# Mutating a helical minibinder against a bacterial nucleotidyl transferase domain

A tyrosine on a target helix stood out at the binding site, hydrogen bonding to both the backbone and a side chain of the binder. The target was a bacterial polymerase nucleotidyl transferase domain-containing protein, and its partner a 70-residue minibinder. Every structure and outcome here reflects how a structure prediction model saw the interface, and none was measured in a laboratory.

Target sequence: MKDEPPEKLYPSILIQNLLCGAGFSDNVNLTEIGMAINETINKCRMSLGNHYGDLFGGLILYGSAARNQADMTSDIDFLVLLNKPFDYFHELYRIIDVLYPIQLESDRLISAKPALKDEFGQGKIQLYRNAKKEGISL

Starting binder: GIEEIKARIEIYESKKATYEEAFEIGLELAKQEPDKEEYREGVIDNAVNVITLESAISALKEKLSKLEAQ

Here is the predicted structure of the unmutated complex.
């Protein structure tokens, strides 16, 4: 039996804790938002991991969801870390195709951008530096 | 429901139109001043937003079509 650690690494309880800030969430609306975002995150991570295999360098959540500021209209923003160079717009379209079934079932806009893992680690652009500071490695 | 999906399509199409206009303006600016890195970065960012919204709109239209066929 294969181990599928993405779902077990980021359970809904972990996402709820991040969305609650310093304390535990007891707000039903915040809990429902956190559960919906967590389910979508897990589906995206599994689909991207399955598609890329050894080229998959990780998935970074950033934006309002990573800052514990998500509401019912908030986008889900990802950086898809890849271990080897790629053509940016060709890879963007490939990621869109991989995530399309999840986008079809999601109430939220899923925005996923490819990033070279080495360039992310170096903080090559401001987006990467902000995501390293505020983002969540999934 | 069907009316909620139609409303989201309208919102996303309006956002997409805004980014398309910004892309066209930004592309003209980047052509006039090719040494300005921020103009080029803005053109790419607008293009990414347009492409992302195109995909989301397509998904919503597919969902709508399936519901209306029932």
């Amino acid at each position: 039996m294969k181990d599928e650690p993405p779902e077990k690494l980021y359970p809904s309880i972990l996402i709820q804790n991040l969305l609650c800030g310093a304390g535990f969430s007891d707000n039903v609306n915040l809990t429902e938002i956190g559960m919906a975002i967590n389910e979508t995150i897990n589906k995206c991570r599994m689909s991207l991991g399955n598609h890329y295999g050894d080229l998959f360098g990780g998935l970074i959540l950033y934006g309002s969801a990573a800052r514990n500021q998500a509401d019912m209209t908030s986008d889900i923003d990802f950086l898809v870390l890849l271990n080897k160079p790629f053509d940016y717009f060709h890879e963007l379209y490939r990621i869109i195709d991989v995530l399309y079934p999840i986008q079809l079932e999601s109430d939220r806009l899923i925005s996923a951008k490819p990033a070279l893992k080495d360039e992310f680690g170096q903080g090559k652009i401001q987006l990467y530096r902000n995501a390293k500071k505020e983002g969540i490695s999934l | 429901g069907i009316e909620e999906i139609k409303a989201r399509i309208e919102i996303y199409e309006s956002k997409k139109a805004t980014y398309e206009e910004a892309f066209e303006i930004g592309l003209e600016l980047a052509k006039q001043e090719p040494d300005k890195e921020e103009y080029r970065e803005g053109v790419i960012d607008n293009a990414v937003n347009v492409i992302t919204l195109e995909s989301a709109i397509s998904a919503l239209k597919e969902k709508l079509s399936k519901l209306e066929a029932q």

That tyrosine, Tyr100, met Ser58, Ala59 and Glu62 in the binder's second helix. The same helix covered a hydrophobic patch formed by target Tyr88, Phe89, Leu92 and Tyr93, while the first helix approached the loop around target Asp107. Each mutant was built from and compared with the working design, the best up to that point.

## 1. R8Y + D45R

Binder Arg8, in the first helix, formed a salt bridge with target Asp107 and hydrogen bonded to its backbone; Asp45, in the second, paired with target Lys113. Predicted affinity fell sharply, and the mutant could not be placed reliably. Repulsion between Arg45 and Lys113 was plausible, although both salt bridges had been removed together.

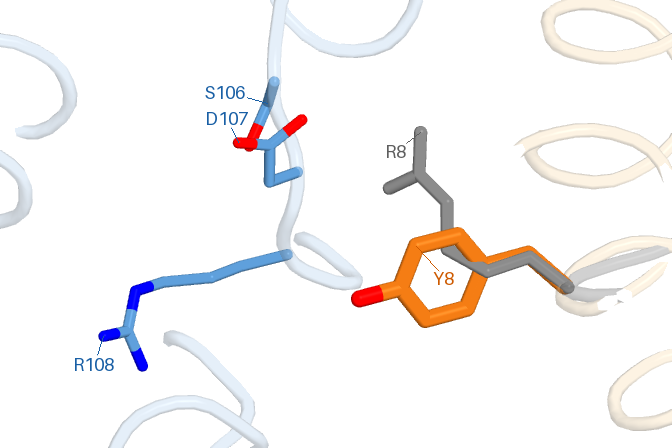
R8Y near target Ser106, Asp107 and Arg108, with the mutant laid onto the earlier pose, the old side chain gray, the new one orange and target residues blue. Only one of the repeated predictions is pictured each time, with dashes for its possible hydrogen bonds; the description keeps to bonds found in a majority of the models.

## 2. R8T + I44V

Arg8, the partner of target Asp107, changed along with second-helix Ile44, which grazed target Phe89. The pair was predicted to be harmless but was not kept. Thr8 made no lasting contact, while Val44 rested against target Tyr88 and Phe89. Either the arginine was dispensable or the new packing offset its loss.

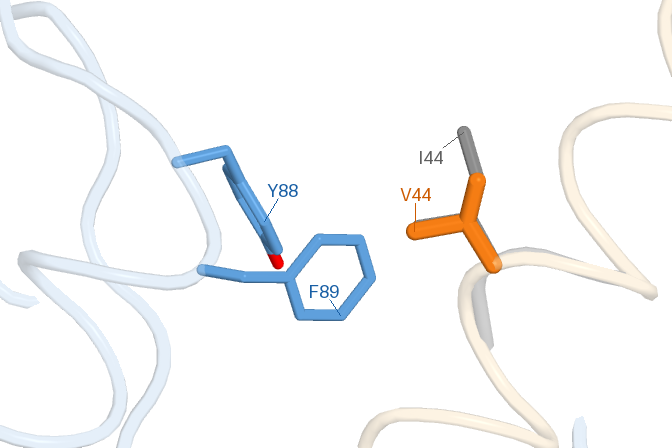
I44V beside target Tyr88 and Phe89, with the old binder laid onto the new pose.

## 3. Y12L + K66E

First-helix Tyr12 skimmed the target loop of Asp107, Arg108 and Leu109, whereas second-helix Lys66 had no regular partner. The mutant was inferior by the score. Its position on the target was uncertain, so contacts could not show whether the lost ring or the reversed charge was responsible.

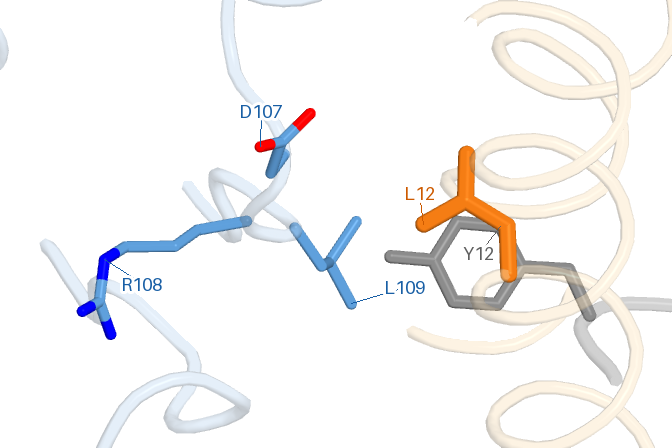
Y12L facing target Asp107, Arg108 and Leu109.

## 4. Y12K

Tyr12, lying lightly against the same loop, was next replaced alone. Predicted affinity hardly moved, and tyrosine stayed. Lys12 also met the loop only loosely. Elsewhere, binder Lys15 gained a salt bridge to target Asp75 while Ser58 lost its hydrogen bond to target Tyr100, among other shifts that may have cancelled out.

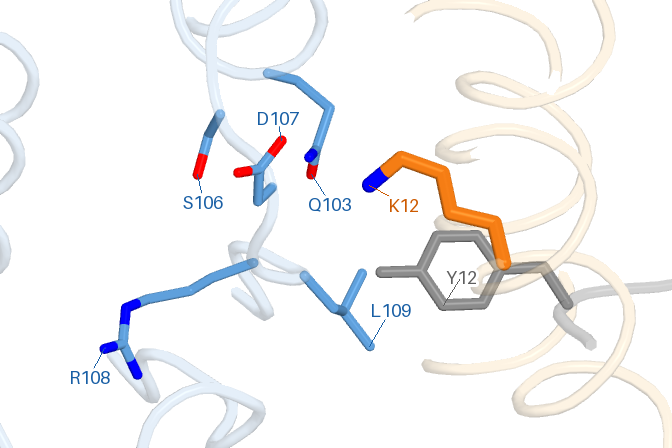
Y12K with target Gln103, Ser106, Asp107, Arg108 and Leu109.

## 5. D45N

Binder Asp45, the salt-bridge partner of target Lys113, became its neutral amide counterpart. The mutant was predicted to bind about equally well and was set aside. Asn45 hydrogen bonded to the same lysine, suggesting that a negative charge was not required here.

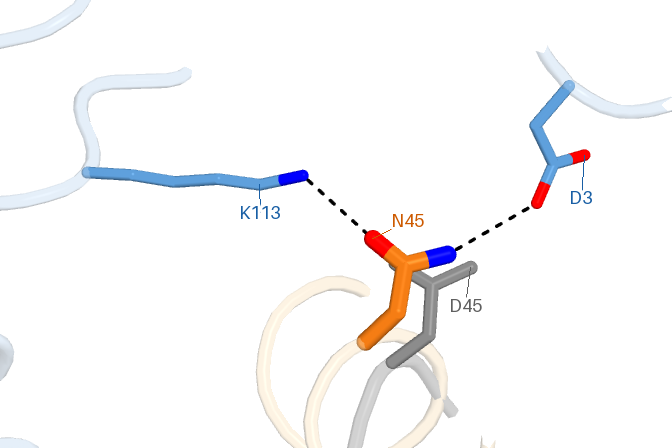
D45N near target Asp3 and Lys113.

## 6. T52P + K63R

In the second helix, Thr52 lay against target Leu109 and Ser111, and Lys63 against target Leu104. These mutations were predicted to weaken binding, and no dependable arrangement of the complex emerged. Proline, which lacks the backbone hydrogen bond donor a helix needs, was the likelier cause, though it was not tested alone.

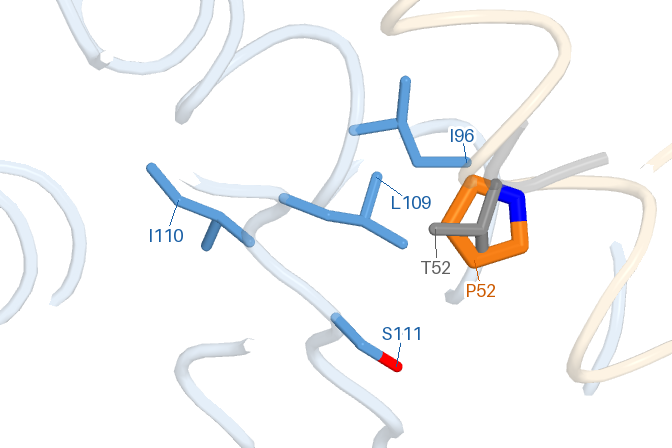
T52P near target Ile96, Leu109, Ile110 and Ser111, with the mutant laid onto the earlier pose.

## 7. R8H + E62R

Binder Arg8 engaged target Asp107, and Glu62 hydrogen bonded to target Tyr100. Replacing both left the score about level and the working design unchanged. His8 hydrogen bonded to Asp107 and the backbone of target Leu104, while Arg62 only brushed Tyr100. New hydrogen bonds from binder Tyr12 to target Gln103 and Ser106 may have balanced reduced packing along the second helix.

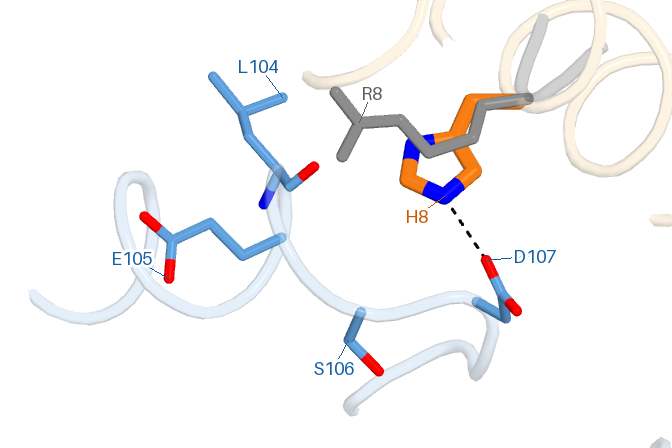
R8H beside target Leu104, Glu105, Ser106 and Asp107, with the old binder laid onto the new pose.

## 8. I51R + L53N

Two hydrophobic residues of the second helix became polar: Ile51, seated among target Phe89, Leu92 and Tyr93, and Leu53, against target Leu109. The mutant was predicted to bind far worse and found no well-defined position. Burying a charge or an amide against nonpolar side chains probably cost hydration without supplying partners, but the two effects could not be separated.

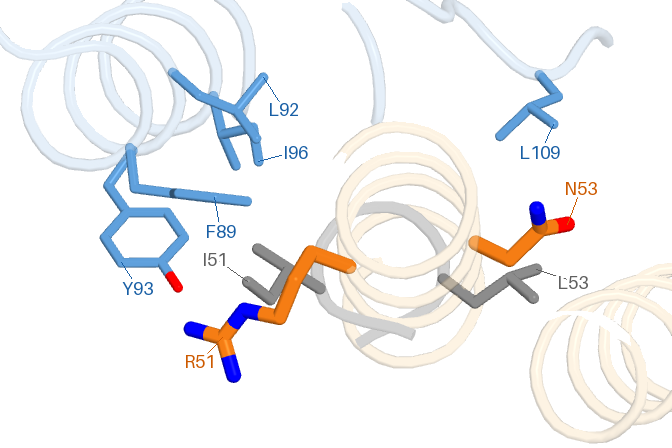
I51R + L53N with target Phe89, Leu92, Tyr93, Ile96 and Leu109.

## 9. Y12W + A56G

Binder Tyr12 just reached the Asp107 loop, and second-helix Ala56 touched target Gln103. Predicted affinity rose greatly, and this mutant became the working design. Trp12 packed against target Arg108 and Leu109, Gly56 kept only faint contacts, and binder Ser55 now met target Ile96. The larger ring probably filled space beside the loop, and glycine may have let the helix settle closer, but neither mutation could be credited alone.

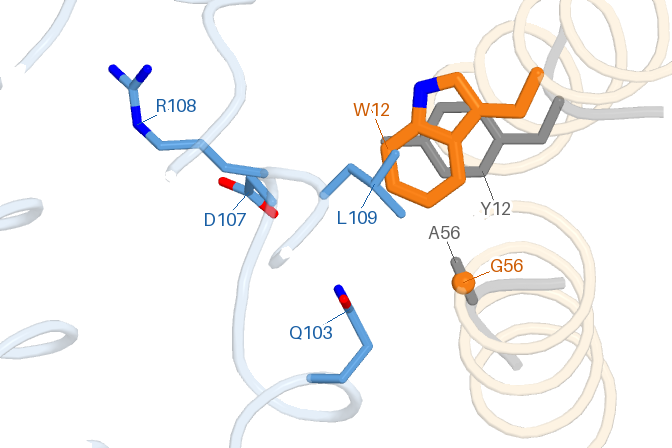
Y12W + A56G with target Gln103, Asp107, Arg108 and Leu109.

## 10. R8T + K63E

In the new working design, Arg8 only grazed target Asp107, and Lys63 lay loosely by target Leu104, Glu105 and Asp107. The combination was predicted to be very harmful. Thr8 and Glu63 made marginal contacts, and binder Ser55 lost its packing against target Ile96. Since R8T had been tolerated in an earlier context, repulsion between Glu63 and the acidic target residues seemed the better explanation.

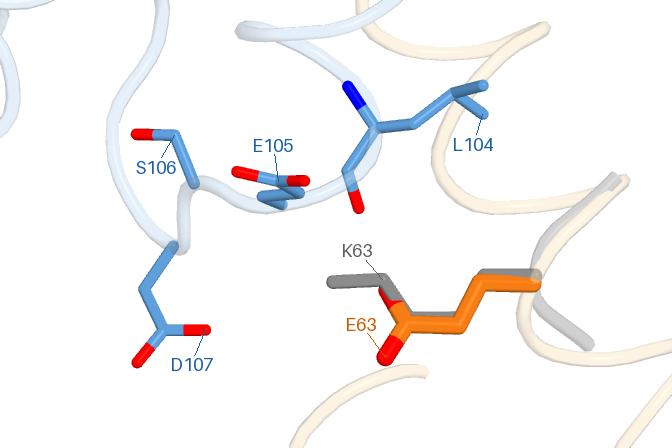
K63E near target Leu104, Glu105, Ser106 and Asp107.

## 11. K15R

First-helix Lys15 sat at the limit of contact with Asp75, in a target loop. Arginine was predicted to strengthen binding and was carried forward. Arg15 formed a salt bridge with that aspartate. With the charge unchanged, the gain probably came from the longer reach and broader hydrogen bonding of the guanidinium group.

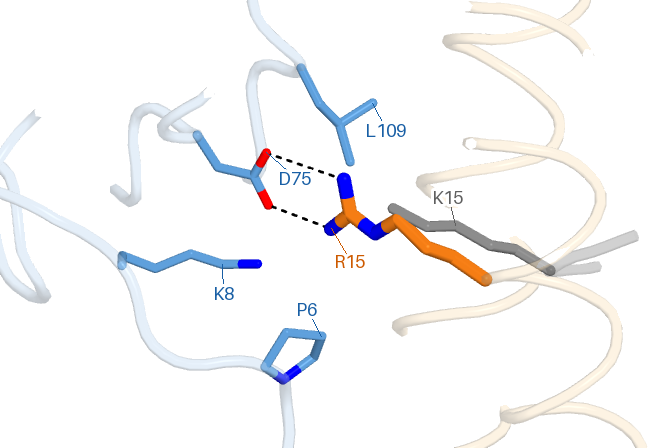
K15R among target Pro6, Lys8, Asp75 and Leu109.

## 12. E10A

Glu10, in the first helix, had no persistent contact with the target. Its replacement made little difference to predicted affinity and was not retained. Ala10 was equally uninvolved, as expected for a position outside the interface.

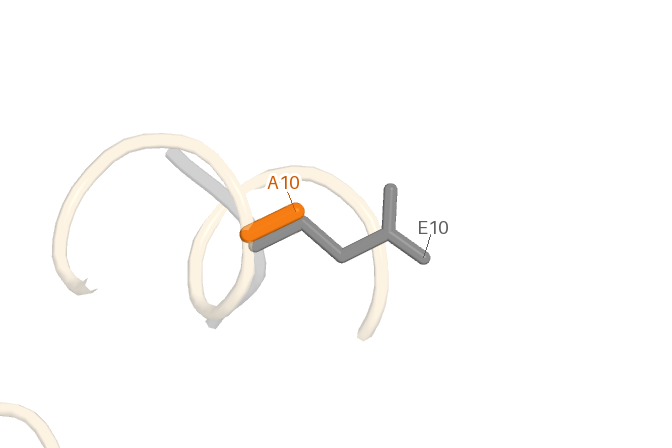
E10A, with no target residue close enough to be drawn.

## 13. N49K + I51V

Second-helix Asn49 had no stable partner, whereas Ile51 touched target Phe89, Leu92 and Tyr93. By the score, this mutant was inferior to the working design. Lys49 found no partner either, and the shorter Val51 no longer reached Phe89. That lost packing could explain the decline, although an added positive charge near target Lys113 might also have contributed.

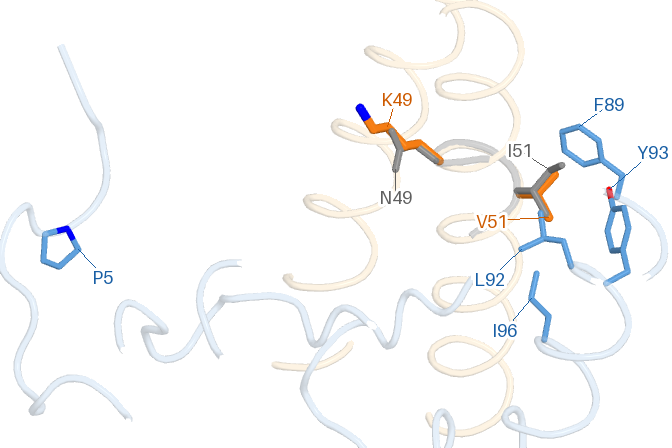
N49K + I51V with target Pro5, Phe89, Leu92, Tyr93 and Ile96.

## 14. V48A

Val48, in the second helix, pressed against target Tyr88, Phe89, Leu92 and Lys113. Trimming it was predicted to be helpful, and alanine entered the working design. Ala48 retained only Tyr88, but its binder neighbours gained: Glu41 met target Ile125, Ile44 reached Tyr88, and Asn49 hydrogen bonded to Lys113. Despite its own contacts, valine may have propped this part of the helix away from the surface.

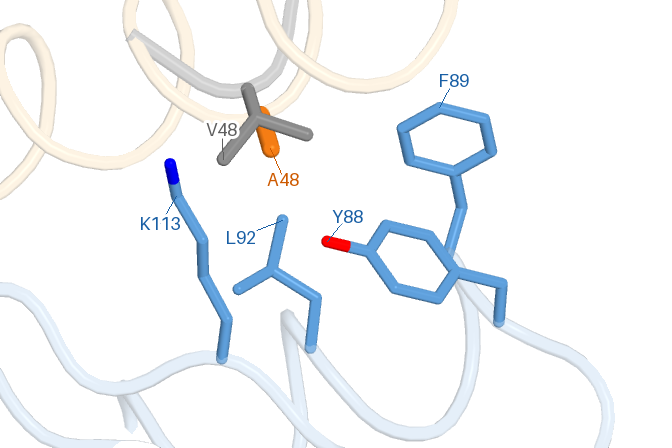
V48A against target Tyr88, Phe89, Leu92 and Lys113.

## 15. D45H

Binder Asp45 still formed its salt bridge with target Lys113. Histidine was predicted to be harmless, without earning a place in the working design. His45 scarcely met the lysine, but binder Ala48 now lay against it, perhaps compensating for the lost ion pair.

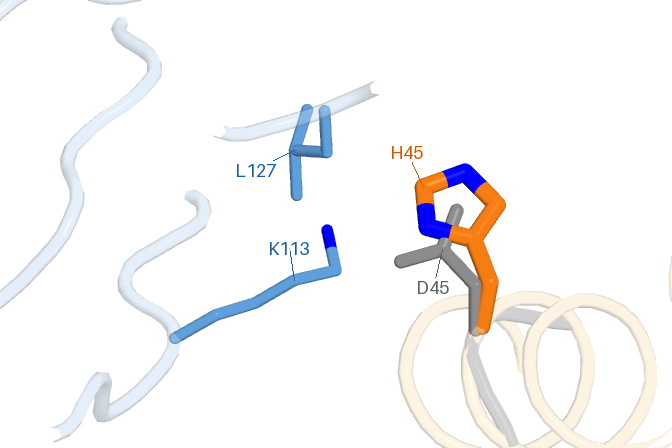
D45H beside target Lys113 and Leu127.

## 16. S55D

Second-helix Ser55 rested on target Ile96. With aspartate there, predicted binding was essentially unchanged, so serine remained. Asp55 touched both Ile96 and target Tyr100, and binder Lys63 gained packing against target Leu104. The position was probably exposed enough to keep a charge hydrated.

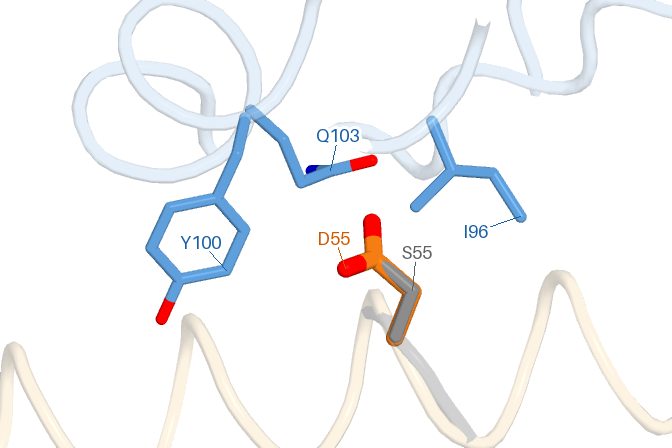
S55D with target Ile96, Tyr100 and Gln103.

## 17. D45N

Binder Asp45, paired with target Lys113, was again changed to asparagine, now in the altered background. The mutant was neither superior nor inferior by the score and was not adopted. As before, a hydrogen bond to Lys113 appeared to substitute adequately for the salt bridge.

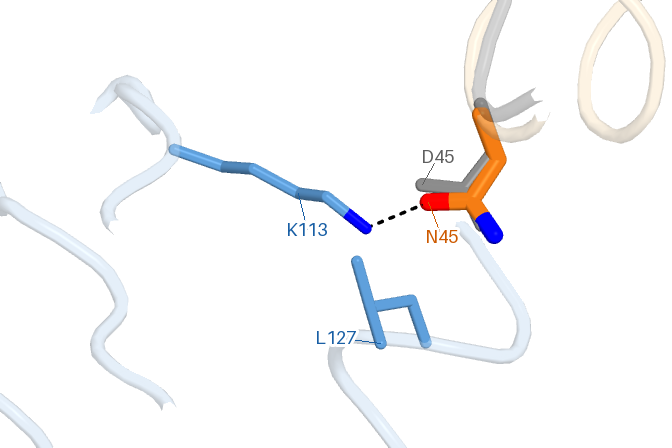
D45N next to target Lys113 and Leu127.

## 18. R15H + S55K

Binder Arg15 was paired with target Asp75, and Ser55 touched target Ile96. Predicted affinity held roughly steady, and neither mutation was kept. His15 lost hold of the target, and the binder's backbone hydrogen bonds to target Tyr100 disappeared, while Lys55 stretched across target Tyr93 and Ile96. That packing may have offset the losses, though the contacts did not fully explain the result.

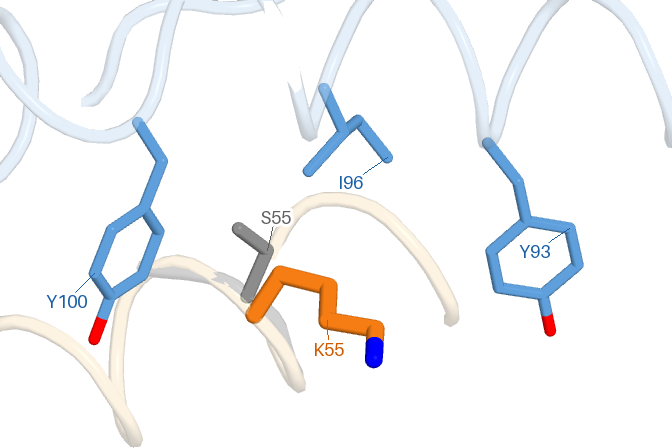
S55K alongside target Tyr93, Ile96 and Tyr100.

## What the predictions favored

The best design carried Y12W + K15R + V48A + A56G. It was predicted to bind far better than the starting binder, with a confidently modelled interface.

Final binder: GIEEIKARIEIWESRKATYEEAFEIGLELAKQEPDKEEYREGVIDNAANVITLESGISALKEKLSKLEAQ

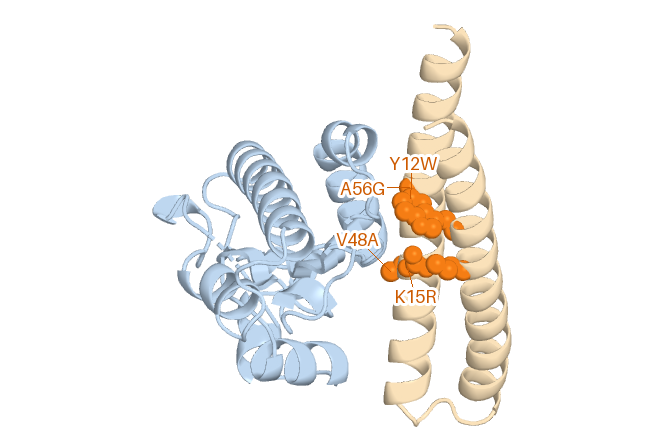
The whole final complex, with the target pale blue, the binder pale orange and side chains that differ from the start as orange spheres.

The predictions favored a second helix fitted closely to the target's hydrophobic surface. Ile51 spanned target Phe89, Leu92 and Tyr93, supported by binder Ile44 and Ala47, while Thr52 and Leu53 covered target Leu109. Small residues suited the positions between: alanine at 48 and, at least alongside Trp12, glycine at 56. Further along, Ser58, Ala59 and Glu62 held target Tyr100, and Lys63 ended in a salt bridge with target Asp107.

From the first helix, the predictions favored arginine at 15 for target Asp75 and, together with Gly56, a large aromatic ring at 12 for target Arg108 and Leu109. Binder position 45 accepted acidic or neutral polar side chains opposite target Lys113, and positions 10 and 55 were permissive.

The changes to avoid were all inferred from paired mutations. They were polar residues at 51 and 53, a shorter side chain at 51, proline within the second helix, and like charges facing each other, as with arginine at 45 or glutamate at 63.